# Mutating a nanobody against an aspartate aminotransferase family protein

The target is an aspartate aminotransferase family protein from Pseudomonadota.

Target sequence: MEVYQEEGLFQRASELAPILESELQTIKGSQYVIDIRNFGMLGAIELEPIEGKPTARALSVFRECYSRGVLVRTTGDTVALCPPLIASEEQVKTAVQTLKESIAAID

Starting nanobody, numbered sequentially: QVQLVESGGGLVQAGGSLRLSCAVSGRTFDLIGTGWFRQAPGKEREFVAGIDLLFGKTYVADSAKGRFTISRDNAKNSVYLQMDSLKPEDTALYYCAALSLYGGNDIYDPNSYDYWGQGTQVTVSS

Here is the predicted structure of the unmutated complex.
């Protein structure tokens, strides 16, 4: 793997991370959402759990995102989104908007 | 790439306490969770406790609720399991495990975890 390719990916991450952060903040106020963070290109949403059914709400969001063409990860009641570094600004915005709509669509 | 080293196991009488430590090193930036699992002879590895590294939320198996507490120290890249009111049925080999972005989606499922320590033995005598 060439050094130039790694340097290009680092610069792309620094350009896209503020966009991801800004778009993630539009999820504030969505149902069940109790916290939002990002760590560079890793975005994370904490969901209010269903009593007695830990992980179930996050998995519902995962399934809804998947049906809409967006892959997220879950750990406990957390949903994580990490757009690929080759994504365009529009693809990052679309992925986050799809996550927002998916959260709104679950019961 | 990620190494997990458990310590703190040993022999303890029923009703006693132990604190297990898990030192996490290597390329840790992709980790989103850590957990403790245990395996008694002849049984499958079972979830004990886990912690989400993104928000710090903890999860404890029903058999350990009220007795075990998981915590982390970000400065030392370490995860701890405080085990109180120990019972003979807690006797097992205890494993620390780490969940990455590329692992599974279930913090309770050992198959979701990408990295495992070698384990530390906990033996609780009556």
């Amino acid at each position: 793997m060439e050094v130039y390719q790694e340097e290009g990916l680092f610069q792309r991450a620094s350009e896209l991370a503020p966009i991801l952060e800004s778009e993630l903040q539009t999820i504030k106020g969505s149902q069940y959402v109790i916290d939002i963070r990002n760590f560079g290109m890793l975005g994370a949403i904490e969901l209010e759990p269903i009593e007695g059914k830990p992980t179930a709400r996050a998995l519902s969001v995962f399934r809804e995102c998947y049906s809409r063409g967006v892959l997220v990860r879950t750990t406990g009641d957390t949903v994580a989104l990490c757009p690929p570094l080759i994504a365009s600004e529009e693809q990052v915005k679309t992925a986050v908007q799809t996550l927002k709509e998916s959260i709104a669509a679950i019961d | 790439q990620v190494q997990l080293v458990e310590s703190g196991g040993g022999l303890v009488q029923a009703g006693g306490s132990l604190r297990l430590s898990c030192a996490v090193s290597g390329r840790t930036f992709d980790l989103i969770g850590t957990g403790w699992f245990r395996q008694a002879p002849g049984k499958e590895r079972e979830f004990v406790a886990g912690i989400d590294l993104l928000f710090g939320k903890t999860y404890v198996a029903d058999s350990a609720k009220g007795r075990f507490t998981i915590s982390r120290d970000n400065a030392k890249n370490s995860v701890y399991l405080q085990m109180d009111s120990l019972k003979p049925e807690d006797t097992a080999l205890y494993y620390c495990a780490a969940l990455s972005l590329y692992g599974g989606n279930d913090i309770y499922d050992p198959n979701s975890y990408d990295y495992w320590g070698q384990g530390t033995q906990v033996t609780v005598s009556s």

All structures and binding outcomes here are computed predictions, with nothing measured at the bench.

## Design 1: F55I/N105Q

With F55I/N105Q, predicted affinity falls sharply from the starting nanobody. Binder Phe55 normally lies across target strand residues Asp35 to Arg37, Ala44 to Glu46, and Thr78, while binder Asn105 hydrogen-bonds to target Thr74. The mutant cannot be placed reliably. Isoleucine may cover too little surface, or glutamine may overshoot its partner.

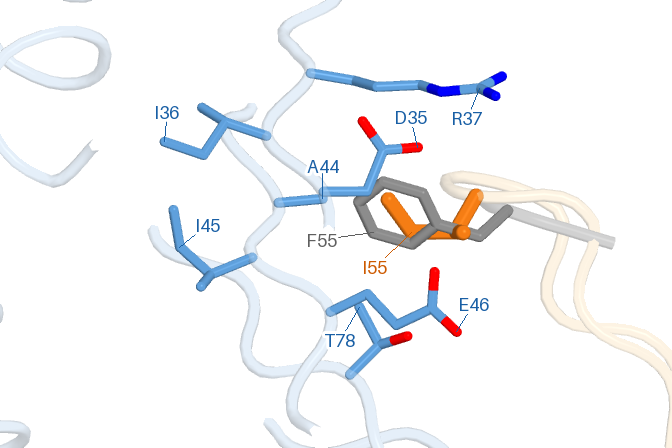
F55I beside target Asp35, Arg37 and Glu46, with the old side chain gray, the new one orange and target residues blue. Only one of the repeated predictions is pictured each time, with dashes for its possible hydrogen bonds; a bond that most other predictions lack is treated as absent in the text.

## Design 2: L54V/G103F

L54V/G103F is far inferior by the score. Binder Leu54 had nestled against target Phe39, Ala44 and Thr78, its backbone bonded to Arg37, and binder Gly103 had grazed target Arg73. No trustworthy complex emerges, perhaps because valine is too short or phenylalanine crowds the loop.

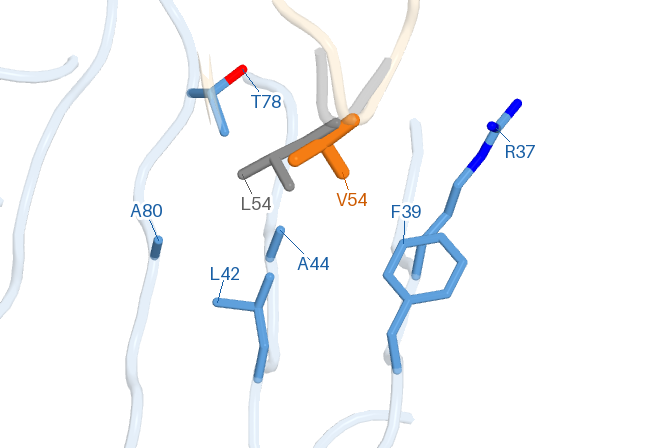
L54V with target Arg37, Phe39, Ala44 and Thr78.

## Design 3: I32L/S100G/N105F/D114A

Predicted affinity falls steeply with I32L/S100G/N105F/D114A. Binder Ile32 had rested on target Thr75, whereas binder Ser100 and Asp114 had no stable partners. The new arrangement is uncertain, but phenylalanine cannot supply asparagine's side-chain hydrogen bonds to target Thr74.

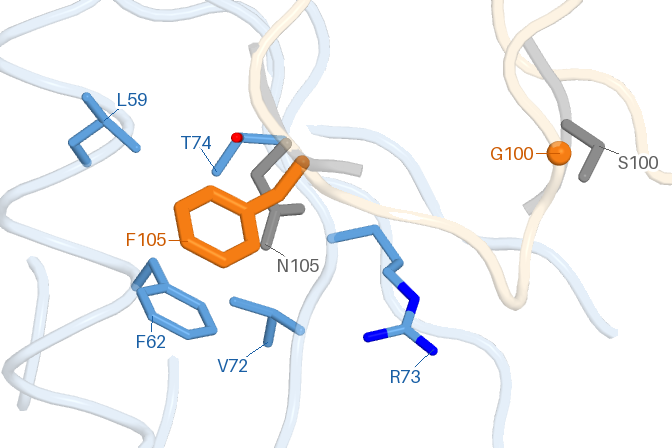
N105F and S100G with target Leu59, Phe62 and Thr74.

## Design 4: T34V/Y102S/N105F/D114A

By the score, T34V/Y102S/N105F/D114A is far inferior to the start, which remains the running best. Of these binder positions, only Asn105 had substantial contacts. Losing its amide is a plausible cause, though four mutations and no dependable structure leave that open.

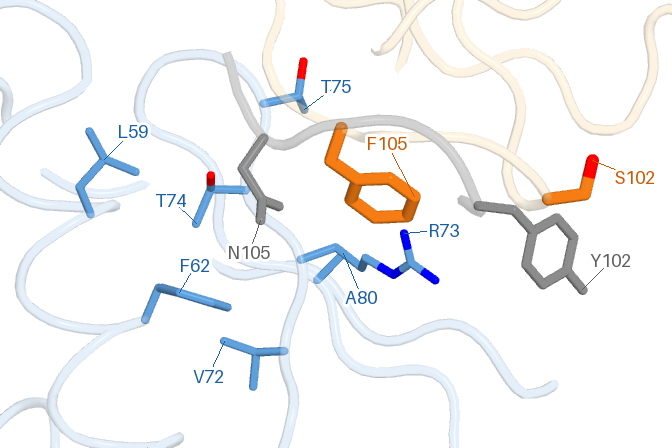
N105F and Y102S with target Phe62, Arg73 and Thr74.

## Design 5: G33S/K57R

Predicted affinity rises with G33S/K57R, which becomes the running best. Where binder Gly33 had no steady contact, serine hydrogen-bonds to target Thr75. Binder Lys57 had a salt bridge to target Asp77; arginine instead pairs with target Glu46 and leans on Pro49. Binder Tyr59 also picks up target Pro54. The added hydroxyl, the longer charged side chain or both could be responsible.

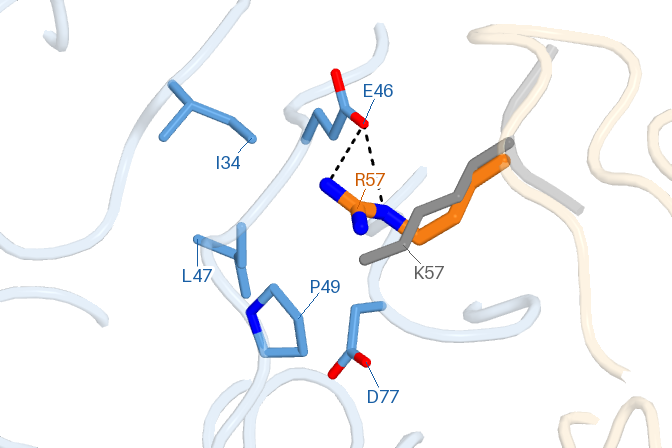
K57R with target Glu46, Pro49 and Asp77.

## Design 6: F55W/I107V

Adding F55W/I107V makes predicted affinity fall heavily, leaving no credible binding geometry. Binder Ile107 had only skimmed target Thr55, Thr75 and Gly76, so suspicion falls mainly on replacing the well-packed Phe55. Tryptophan is aromatic too, but may be too large for that spot.

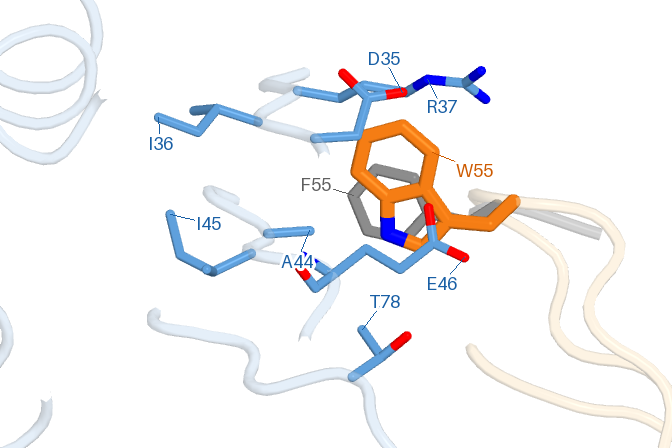
F55W overlaid on the earlier design's pose, with target Asp35, Arg37 and Glu46.

## Design 7: D52E/F55S/G104A/N105I

The D52E/F55S/G104A/N105I design is much inferior by the score. It alters binder Asp52, which hydrogen-bonds to target Thr78, and removes both the binder's Phe55 ring and its Asn105 amide. With the complex unresolved, the damage cannot be apportioned.

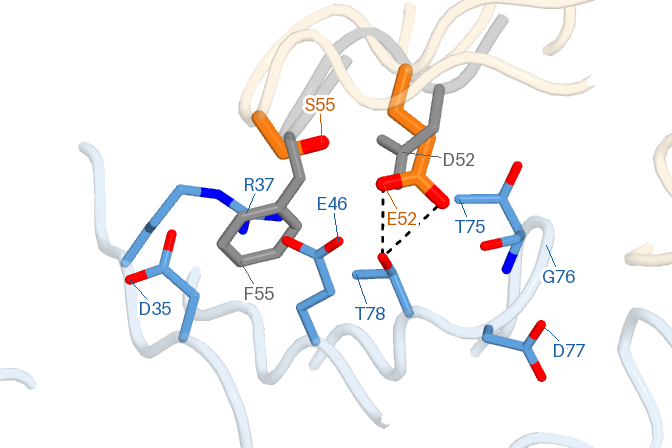
F55S and D52E with target Arg37, Glu46 and Thr78.

## Design 8: L99K

L99K is superior by the score and is carried forward. Binder Leu99 had only brushed target Thr75, but lysine hydrogen-bonds to the backbone of target Thr74. Its long, amine-tipped chain probably reaches a carbonyl that leucine cannot engage. Binder Leu101 and Asn105 also gain packing against target Arg73 and Thr74, respectively.

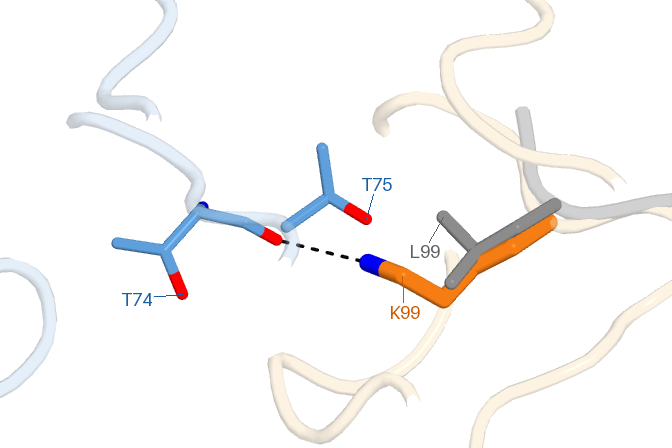
L99K with target Thr74 and Thr75.

## Design 9: I107H

On introducing I107H, predicted affinity falls sharply. Histidine actually engages more than isoleucine did, pressing on target Thr55 and Gly76 and bonding to the latter's backbone. However, binder Leu101 and Asn105 lose their new packing, and binder Gly103 loses a backbone hydrogen bond to target Arg73. Accommodating the ring seems to unsettle the rest of CDR3.

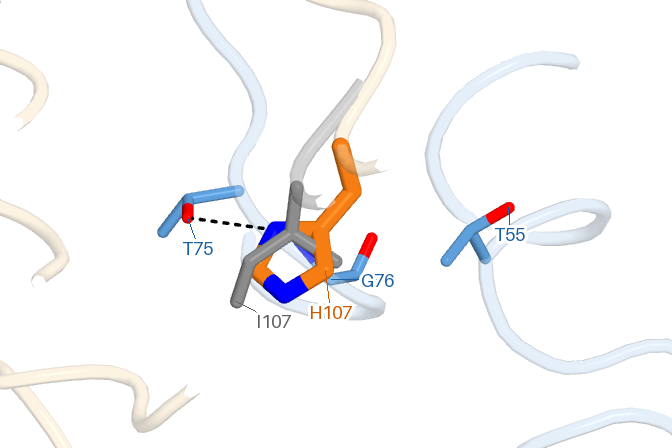
I107H with target Thr55, Thr75 and Gly76.

## Design 10: I32N/R57G

I32N/R57G is far inferior to the running best by the score. Binder Asn32 still meets target Thr75, but Gly57 gives up target Glu46 and Pro49. Packing also disappears between binder Leu54 and target Phe39, and between binder Leu101 and target Arg73 and Cys82. The missing salt bridge may contribute, though neither mutation is tested alone.

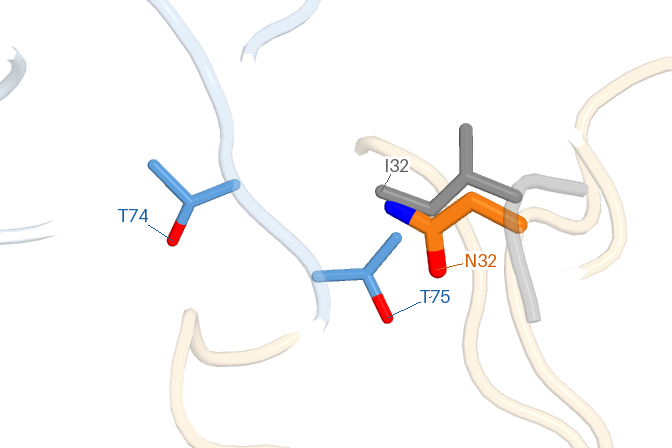
I32N with target Thr74 and Thr75.

## Design 11: D30G/Y102S/G104N/D114A

With D30G/Y102S/G104N/D114A, predicted affinity rises, and all four mutations join the running best. None of these positions makes firm contact before or after, so direct interactions do not explain the gain. Elsewhere, binder Phe29 settles on target Leu42 and binder Ile107 on target Gly76, while the backbone of binder Asn105 loses its bond to target Thr74. Reshaped loops or the removal of two negative charges might be behind it.

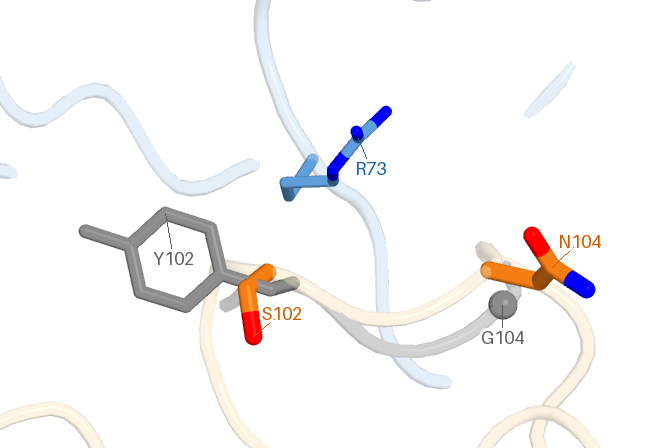
G104N and Y102S with target Arg73.

## Design 12: D52Y/L54I/L101G/I107L

Predicted affinity falls a long way with D52Y/L54I/L101G/I107L, and no convincing complex is found. Glycine removes the binder side chain that covered target Leu42 and Cys82, while tyrosine puts a bulky ring where binder Asp52 bonded to target Thr78. The two subtler swaps could also matter.

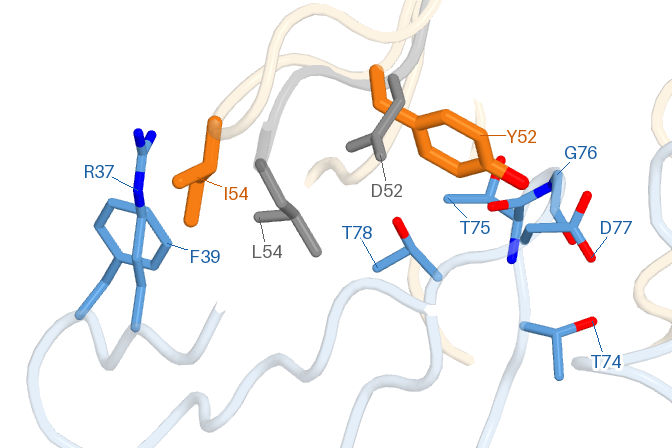
L54I and D52Y overlaid on the earlier design's pose, with target Arg37, Phe39 and Thr78.

## Design 13: L54Y/F55N

By the score, L54Y/F55N is greatly inferior. These binder neighbours had covered the target surface around Phe39, Ala44 and Ile45. Enlarging one while making the other small and polar probably spoils that fit, although the mutant's placement is too uncertain to confirm this.

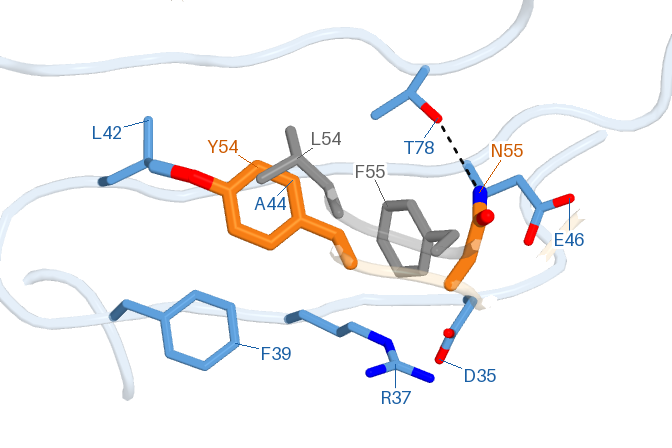
F55N and L54Y with target Arg37, Phe39 and Ala44.

## Design 14: L101P

With L101P, predicted affinity falls, plainly but less steeply. Binder Pro101 keeps the backbone hydrogen bond to target Arg73 but loses leucine's packing against target Leu42 and Cys82. Binder Phe29 and Ile107 lose their packing too. The lost hydrophobic cover likely matters, and proline may also constrain the loop.

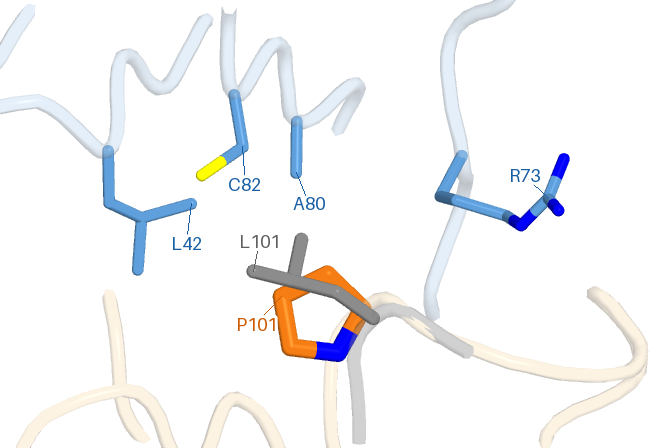
L101P with target Leu42, Arg73 and Cys82.

## Design 15: T34V/S102Y/N105F/N111D

T34V/S102Y/N105F/N111D comes out far inferior by the score. Binder Asn105 had sat against target Leu59, Phe62 and Thr74, bonding to the threonine's backbone and side chain. Phenylalanine contacts target Phe62 and Arg73, but bonds to Thr74 only through its own backbone. The other mutated positions have little or no contact, which suggests, without proving, that the amide is what is missed.

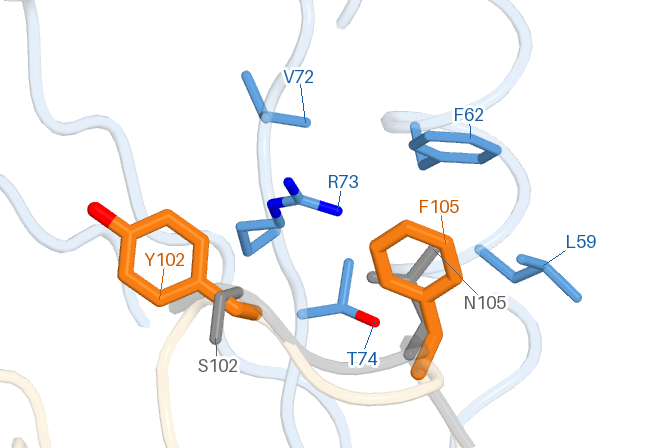
N105F and S102Y with target Leu59, Phe62, Arg73 and Thr74.

## Design 16: K99L

The reversion K99L makes predicted affinity fall sharply. Binder Leu99 loses lysine's hydrogen bond to the target Thr74 backbone and most of its contact with Thr75, and binder Asn105 slips off target Leu59. Together with design 8, this supports lysine in two different backgrounds.

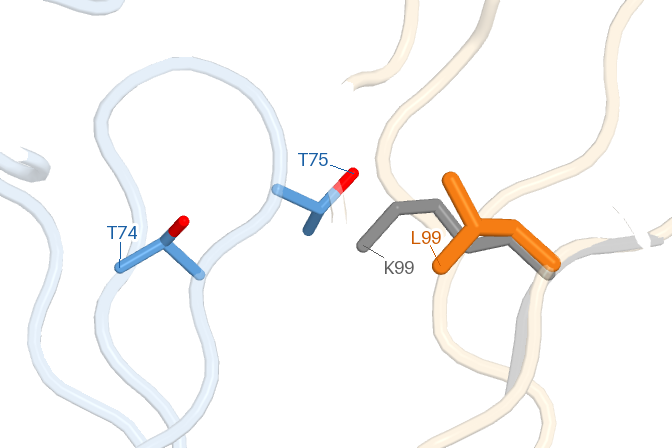
K99L with target Thr74 and Thr75.

## The overall best design

Design 11, carrying D30G/G33S/K57R/L99K/Y102S/G104N/D114A, is the overall best. It is far superior to the start by the score, and its interface is modelled with confidence.

Final sequence: QVQLVESGGGLVQAGGSLRLSCAVSGRTFGLISTGWFRQAPGKEREFVAGIDLLFGRTYVADSAKGRFTISRDNAKNSVYLQMDSLKPEDTALYYCAAKSLSGNNDIYDPNSYAYWGQGTQVTVSS

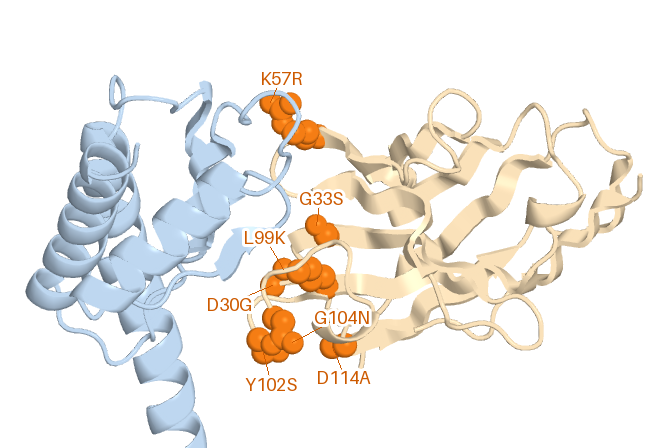
The whole final complex, with the target pale blue, the binder pale orange and side chains that differ from the start as orange spheres.

## What this target wants from a binder

The predictions favor closely fitting hydrophobic side chains: binder Leu54 and Phe55 on the target strands around Arg37, Phe39 and Ala44, and binder Leu101 on target Leu42 and Cys82. Of these, only Leu101 is tested alone.

They also favor polar partners along target Arg73 to Thr78. Binder Lys99, bonding to target Thr74, has the clearest support. Binder Asn105, Ser33 and Asp52 serve target Thr74, Thr75 and Thr78, respectively, and binder Arg57 supplies a positive charge for target Glu46, though the evidence for these comes from combined mutations.

The predictions argue against resizing the binder's 54/55 pair, replacing Asn105, or using leucine at 99, proline at 101 or histidine at 107. That histidine shows why a new contact should be weighed against what the rest of the loop gives up.